Q: What is the target?

A: It is a CoA-binding protein from Veillonella montpellierensis, possibly just one domain of it.

Q: And the site?

A: It is mostly loops with a few helical residues, mixing lysines and asparagines with nonpolar side chains. All structures and binding effects here are model predictions, so experiments might show something different.

Q: The target sequence is MTIEEALKKDVVWAVLGATPKENKFGFKLYKRLKSYGYEVYPVNPNAEQVDGDICYSTLTDIPKVVDIVNVVVPEQVGVAAMSECEKLGISTVWLQPGADTDAVINAAKERNINVIIDCVLVQLP

The starting antibody Fv is VH: EVQLVESGGGLVKPGGSLKLSCAASGFTDDDDDLSWVRQTPEKRLEWVAMIDVDYNVTYYPDSVKGRFTISRDNAKNTLYLQMSSLRSEDTAMYYCARAAYDNGFEYWGQGTLVTVSS VL: DIQMTQSPASQSASLGESVTITCLASQTISENLAWYQQKPGKSPQLLIYAADELADGVPSRFSGSGSGTKFSFKISSLQAEDFVSYYCQQATLTFWTFGGGTKLEIK

Structure prediction before any mutation:
């Protein structure tokens, strides 16, 4: 999946690391995808809602099939998420700047997960 | 009234240890990412430790990894920096900082001076 | 590690002039850049976050711009209190690095 394909309007997103804190990237990423009309689900084990929407504790808890995960979490969480993506059949991840460590990239590659390294906020101005 | 107050700085010999404290008060939100940032005598600013509060994960640059440990005590609303195997290049003013924004430290303490010399 | 190259290291200017300070990142940091002011003997103070957003209470004569790898910080109509030091900082998720600083001096 290329960047162009990921930005098609019928693609279903999750934001791993979404947060209700409006000054944080996890909020801005979630809200930006939502405001562009994407179907998007916020994931954070420590939040019940993001931008007034139900937040899920894990990717597995999302009640829909997700096509792409936008990753904005610490390295250890990002590495663990690649195993969860594999189990769920999620074959594309979008790593935000700072979430794109070698450990996360290697964990994705080991599981045949396609990796995009870019910023959603730049692609959706 | 929001405050961050560092303490525990002082003079220490190379190879020594020191524990810094940062008392936080007046914050109305849950604490977010808490960090230690140091300023060297050459006025360079260097981030040296952070806790991500959502995932409780700690981070360190290579210059201090294995020698410094950040921790916090939520009951006391206090952040700590345990420093060991100190070197002369660790001489700096150590600030406690809180990131109210992902890409900016809005709140800083006054700093506590650590001097590492023979 | 993302290296931040801040220039100039020092700059002279007169009251009422404008100055621009530049930071270059060694790789893309999108908009994850902050600017700080530091007065002598004080801790740094946040002026700009997310490359171009003013922090609360910061005068409008301060502005920031840029995205990707090149960022600019501008002070319009310099006041006497502005002749101090300034730092940029990248703040991606895991490593936060500062530019080398710029000391602004009155002519």
């Amino acid at each position: 999946m290329t960047i162009e394909e990921a930005l098609k309007k019928d693609v279903v997103w999750a934001v791993l690391g979404a947060t209700p804190k409006e000054n944080k990237f996890g909020f801005k990423l979630y809200k930006r995808l939502k405001s562009y009309g994407y179907e998007v689900y916020p994931v954070n084990p420590n939040a019940e809602q993001v931008d007034g929407d139900i937040c899920y504790s894990t990717l597995t808890d999302i009640p829909k099939v997700v096509d792409i995960v936008n990753v904005v979490v610490p390295e250890q969480v990002g590495v663990a998420a690649m195993s969860e993506c594999e189990k769920l059949g999620i074959s594309t991840v979008w790593l935000q700047p700072g979430a794109d460590t070698d450990a996360v990239i290697n964990a994705a590659k080991e599981r045949n997960i396609n990796v995009i390294i870019d910023c959603v906020l730049v692609q959706l101005p | 009234e929001v405050q961050l107050v560092e303490s525990g700085g002082g003079l220490v010999k190379p190879g020594g240890s020191l524990k810094l404290s940062c008392a936080a008060s007046g914050f109305t939100d849950d604490d977010d990412d808490l960090s230690w940032v140091r300023q060297t005598p050459e006025k360079r600013l260097e981030w040296v430790a952070m806790i991500d509060v959502d995932y409780n994960v700690t981070y360190y640059p290579d210059s201090v990894k294995g020698r410094f440990t950040i921790s916090r005590d939520n009951a006391k609303n206090t952040l700590y920096l345990q420093m060991s195997s100190l070197r002369s290049e660790d001489t700096a003013m150590y600030y406690c900082a809180r990131a109210a924004y992902d890409n900016g430290f809005e709140y800083w303490g006054q700093g506590t001076l650590v001097t590492v010399s023979s | 590690d993302i290296q931040m190259t801040q220039s100039p290291a020092s700059q002279s200017a007169s009251l009422g002039e404008s100055v621009t300070i530049t930071c270059l990142a060694s790789q893309t940091i999108s908009e994850n850049l902050a600017w700080y002011q530091q007065k002598p003997g004080k801790s740094p103070q946040l002026l700009i976050y997310a490359a171009d957003e003013l922090a609360d209470g910061v005068p409008s004569r301060f502005s920031g711009s840029g995205s990707g790898t090149k960022f600019s910080f501008k002070i319009s109509s310099l006041q006497a209190e502005d002749f101090v030091s300034y730092y940029c900082q990248q703040a991606t998720l895991t490593f936060w690095t500062f530019g080398g600083g710029t000391k602004l001096e009155i002519k």

Numbering is sequential along each chain. VL Thr92, in CDR-L3, rests against target Pro97. Can Thr92Ser be regarded as beneficial for engaging the target?

A: No, it is predicted to be inconsequential. Serine only grazes target Gly98, and VL Ser30 leaves target Cys119. The contact made by threonine seems dispensable.

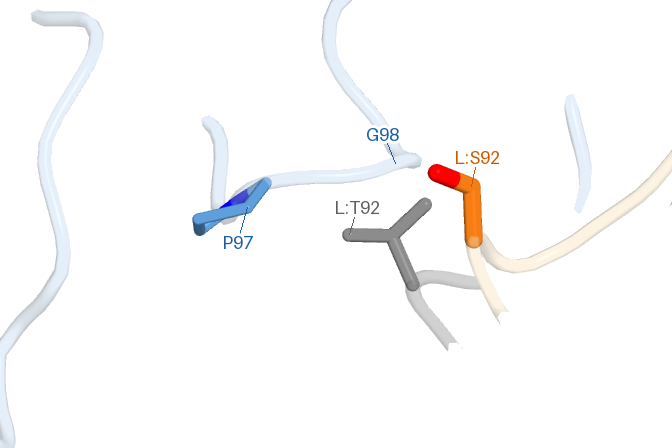
VL Thr92Ser near target Pro97 and Gly98, with the old side chain gray, the new one orange and target residues blue. Each close-up shows one of several predicted models, with close polar atoms joined by dashes; the text counts only contacts that most of the models share.

Q: VH Asn103, in CDR-H3, lies against target Phe25. Does Asn103Glu weaken or strengthen binding?

A: Neither; predicted binding is steady. Glutamate finds no lasting partner. VH Asp102 gains a salt bridge to target Lys28 but loses its packing with Lys24 and hydrogen bond to Phe25, changes that may cancel.

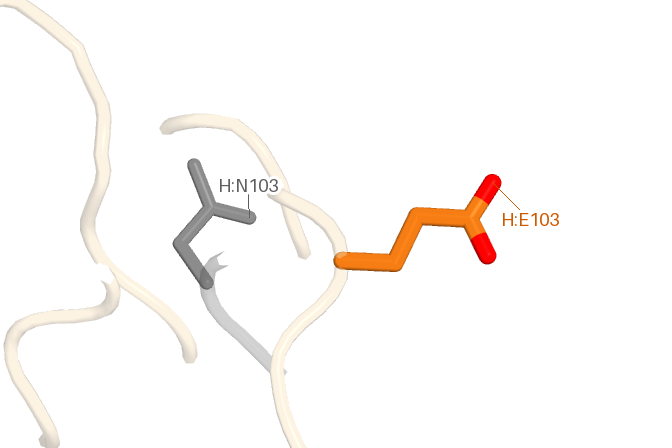
VH Asn103Glu, with the old binder laid onto the new pose and no target residue close enough to draw.

Q: In CDR-H2, VH Asp52 brushes target Pro74, while VH Tyr55 covers target Pro45, Val73, Pro74 and Val77. How does Asp52Asn/Tyr55Arg alter the interaction?

A: The predicted interaction is greatly diminished. The complex cannot be placed with confidence, so the new contacts are unknown. Arginine probably suits this nonpolar patch poorly, and both replacements make the loop more positive near target lysines, but neither can be blamed alone.

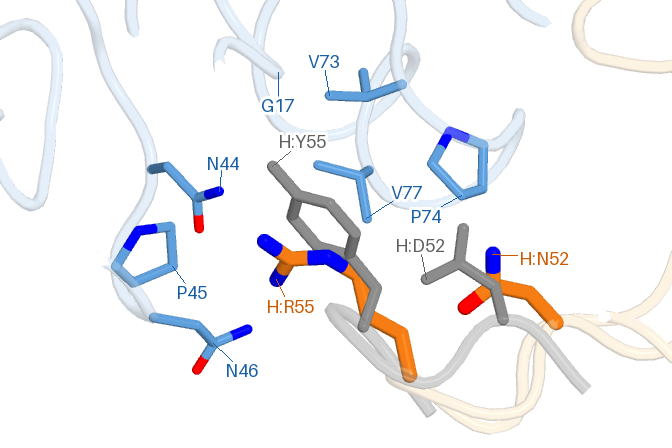
VH Asp52Asn/Tyr55Arg, with target residues including Pro45, Val73, Pro74 and Val77.

Q: VH Asp33, in CDR-H1, forms a salt bridge with target Lys24. Does Asp33His give better affinity than the best design so far?

A: No, predicted affinity is about equal. Histidine makes no stable contact, and VH Asn103 leaves target Phe25. The salt bridge may be expendable because VH Asp102 also pairs with Lys24.

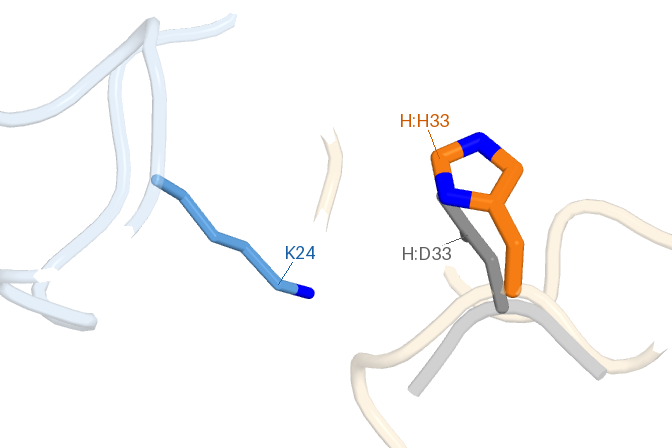
VH Asp33His beside target Lys24.

Q: VL Leu93, in CDR-L3, nestles against target Val72, Val73, Gly98 and Ala99. Is Leu93Tyr beneficial?

A: No, it makes no real difference to the prediction. Tyrosine trades target Ala99 for Pro74 and keeps the rest, suggesting room for a ring but no reward for it.

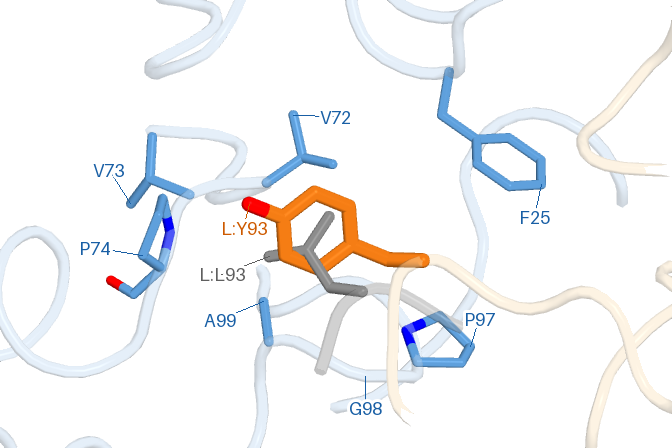
VL Leu93Tyr among target Val72, Val73, Pro74, Gly98 and Ala99.

Q: VH Asp54, in CDR-H2, has a backbone hydrogen bond with target Asn46. Does Asp54Thr weaken or strengthen binding?

A: Modelled binding holds steady. Threonine keeps that bond and adds packing against target Pro45 and Asn46. A backbone bond can survive a side-chain change, and the added packing apparently counts for little.

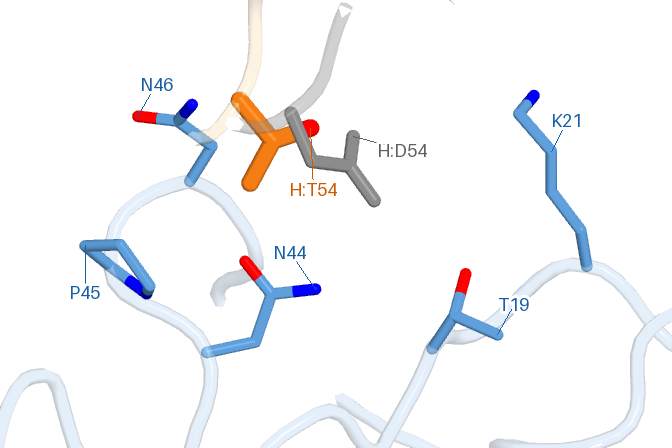
VH Asp54Thr beside target Pro45 and Asn46.

Q: VH Asp102, in CDR-H3, lies against target Lys24 and Phe25, salt-bridging the lysine and hydrogen-bonding to the backbone of Phe25. How does Asp102Asn alter the interaction?

A: It leaves the predicted interaction essentially unaltered. Asparagine loses the salt bridge and that hydrogen bond but stays against Phe25. A new bond between its backbone and that of target Asn23 may compensate.

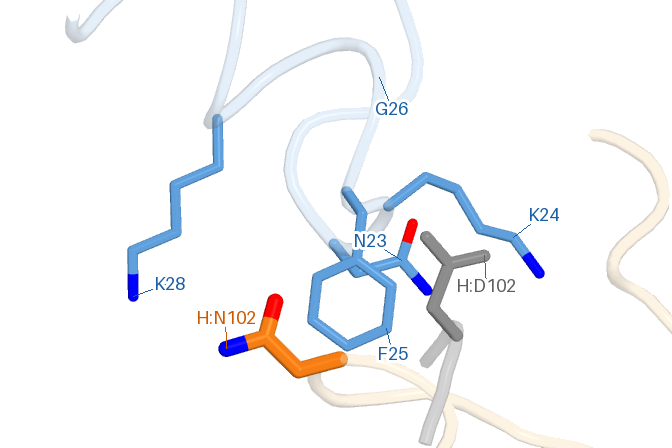
VH Asp102Asn with target Asn23, Lys24 and Phe25.

Q: Returning to VL Leu93, against target Val72, Val73, Gly98 and Ala99, does Leu93Ile give better affinity?

A: No, computed affinity is about equal. Isoleucine meets the same residues, as suits a similarly sized nonpolar side chain. Elsewhere, VH Asp102 gains a salt bridge to target Lys28 while loosening from Lys24 and Phe25, and VH Asn103 leaves Phe25.

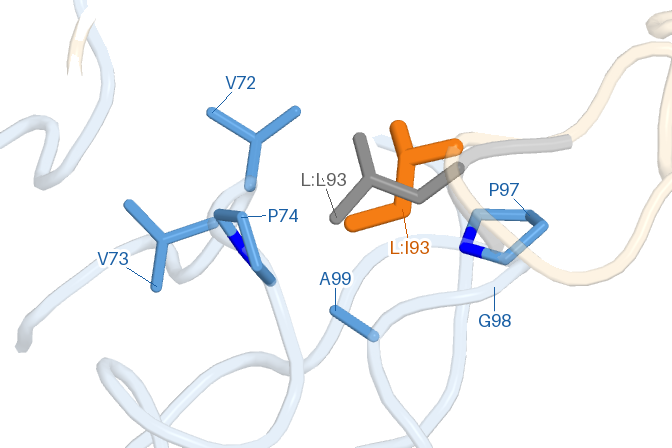
VL Leu93Ile among target Val72, Val73, Gly98 and Ala99.

Q: VH Asp31, in CDR-H1, skims target Lys21. Is Asp31Glu/Leu93Ile, with the same VL replacement, beneficial?

A: No, the pair is predicted to be inconsequential. Despite its length, glutamate still only skims Lys21, which may be why it adds nothing. Isoleucine keeps leucine's partners, VH Asp102 shifts as before, and VH Val57 and Thr58 reach target Gln76.

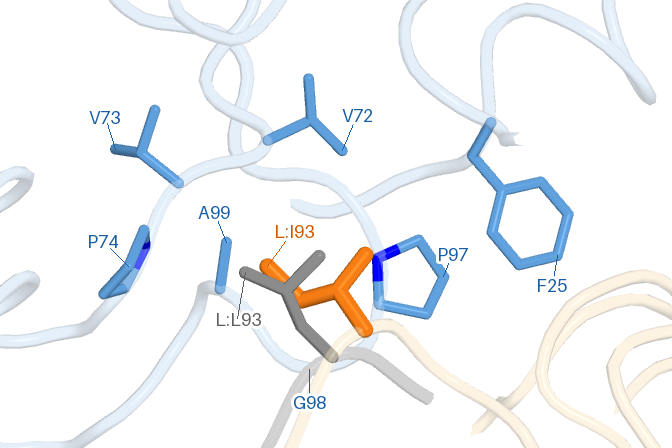
VL Leu93Ile, from the paired design, with target Val72, Val73, Gly98 and Ala99.

Q: VL Ala50, in CDR-L2, has no consistent target contact. Does Ala50Ile weaken or strengthen binding?

A: Neither, according to the prediction. Isoleucine just reaches target Lys28, probably too lightly to matter. A hydrogen bond from VL Gln27 to target Asp100 and packing of VL Phe95 against target Thr101 also appear, without net benefit.

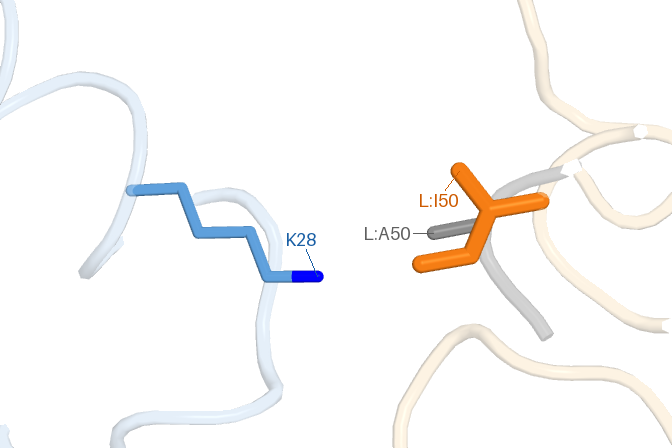
VL Ala50Ile near target Lys28.

Q: How does Ala50Val, at that same uninvolved VL position, alter the interaction?

A: The modelled interaction stays as it is. Valine also only brushes target Lys28, suggesting a peripheral position. VH Asp31 gains packing and a backbone hydrogen bond with target Lys21, while VH Asn103 leaves target Phe25.

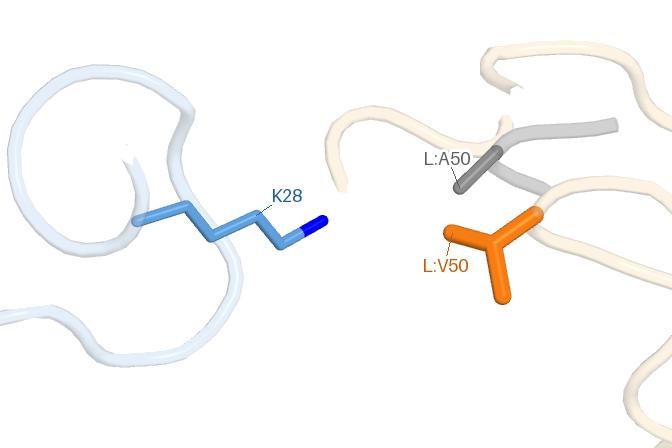
VL Ala50Val near target Lys28.

Q: VL Ser30, in CDR-L1, sits against target Cys119. Does Ser30Ala give better affinity than the best design so far, still the starting one?

A: Yes, predicted affinity is better, and Ser30Ala is carried forward. Alanine keeps the Cys119 contact, and shedding a hydroxyl plausibly suits this rather nonpolar spot. VH Asp102 gains a salt bridge to target Lys28 and VH Asn103 leaves target Phe25, but both shifts also occur in designs that gain nothing.

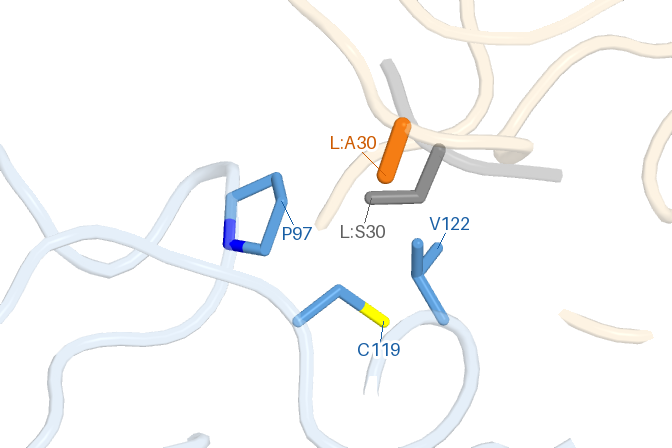
VL Ser30Ala with target Pro97, Cys119 and Val122.

Q: VH Tyr101, in CDR-H3, leans on target Asn23. Added to that design, is Tyr101Gly beneficial?

A: Yes, it is predicted to be beneficial, and it is kept. Glycine only grazes target Asn23 and Lys24. VH Asp31 gains a backbone hydrogen bond to target Lys21 and VH Asp54 a salt bridge to Lys24, while VH Asp102 loses its Phe25 packing and Lys28 salt bridge. Removing the ring may let the loops settle differently, though the contacts give no clear explanation.

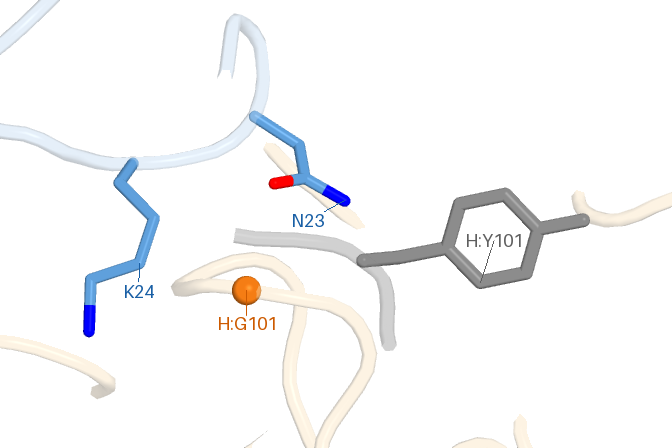
VH Tyr101Gly near target Asn23 and Lys24, with the old binder laid onto the new pose.

Q: VH Asp54 now salt-bridges target Lys21 and Lys24 and keeps its backbone bond with Asn46. VH Tyr55 covers target Pro45, Val73, Pro74 and Val77. Does Asp54Glu/Tyr55Trp weaken or strengthen binding?

A: It strengthens predicted binding, and both replacements join the best design so far. Glutamate gives up target Lys21, keeps Lys24 and Asn46, and hydrogen-bonds to Thr19 and Asn44. Tryptophan covers the same patch plus Asn44. Longer reach and a broader ring could each help, but their shares cannot be separated.

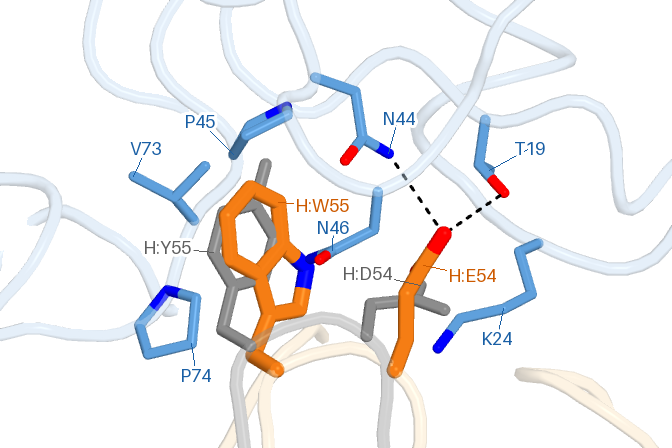
VH Asp54Glu/Tyr55Trp with target Thr19, Lys24, Asn44, Pro45, Asn46, Val73 and Pro74.

Q: VH Ala100, in CDR-H3, lightly touches target Asn23, and VL Leu93 still meets target Val72, Val73, Gly98 and Ala99. How does Ala100Leu/Leu93Pro alter the interaction?

A: It leaves the predicted interaction much the same. The new leucine presses against Asn23, proline swaps the old contacts for target Phe25, and VH Asn103 hydrogen-bonds to target Lys28. Gains may offset losses, so neither replacement can be judged alone.

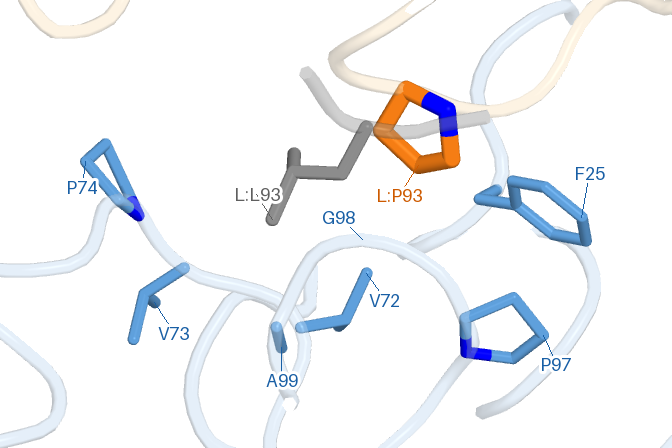
VL Leu93Pro, from the paired design, with target residues including Phe25, Val72 and Val73.

Q: VL Thr28, in CDR-L1, skirts target Pro97, Asp118, Cys119 and Val122. Does Thr28Leu give better affinity than the best design so far?

A: No, expected affinity is about equal. Leucine fits more closely against Pro97 and Asp118, but nonpolar bulk beside a charged aspartate may offer little.

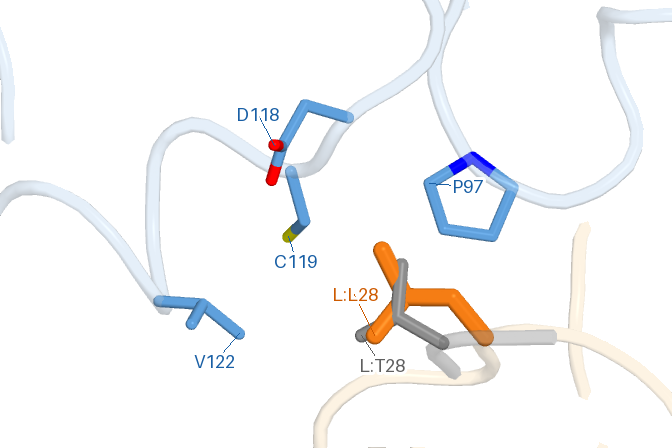
VL Thr28Leu with target Pro97, Asp118, Cys119 and Val122.

Q: Which design is best overall?

A: It combines VL Ser30Ala with VH Asp54Glu/Tyr55Trp/Tyr101Gly. It is predicted to bind far better than the start, with a confidently modelled interface.

Its sequence is VH: EVQLVESGGGLVKPGGSLKLSCAASGFTDDDDDLSWVRQTPEKRLEWVAMIDVEWNVTYYPDSVKGRFTISRDNAKNTLYLQMSSLRSEDTAMYYCARAAGDNGFEYWGQGTLVTVSS VL: DIQMTQSPASQSASLGESVTITCLASQTIAENLAWYQQKPGKSPQLLIYAADELADGVPSRFSGSGSGTKFSFKISSLQAEDFVSYYCQQATLTFWTFGGGTKLEIK

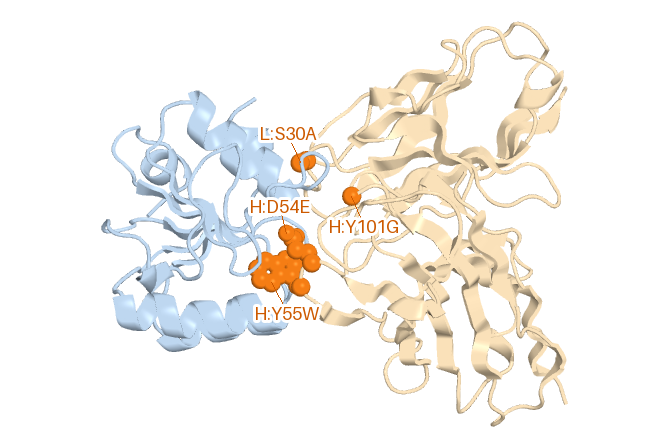
The whole final complex, with the target pale blue, the binder pale orange and side chains that differ from the start as orange spheres.

Q: What does this target want from a binder?

A: In CDR-H2, the predictions favor a large aromatic at VH 55 over the target's Pro45, Val73, Pro74 and Val77, flanked by VH Val57 and Tyr59 on Pro74. Alongside it they favor glutamate at VH 54, reaching target Thr19, Lys24 and Asn44. They also prefer glycine to tyrosine at VH 101 and alanine to serine at VL 30, against target Cys119.

VH 102 holds the target's Asn23 to Phe25 stretch, where aspartate and asparagine both serve. VL 93 accepts leucine, isoleucine or tyrosine against target Val72 and Val73, while VL Asn32, Thr92 and Thr94 meet target Phe25, Pro97 and the Gly98 backbone, respectively.

Extra bulk at VL 28 or 50 brings no predicted gain. The change to avoid is VH Asp52Asn/Tyr55Arg, which removes an acid and puts a positive charge in place of the aromatic covering the nonpolar patch.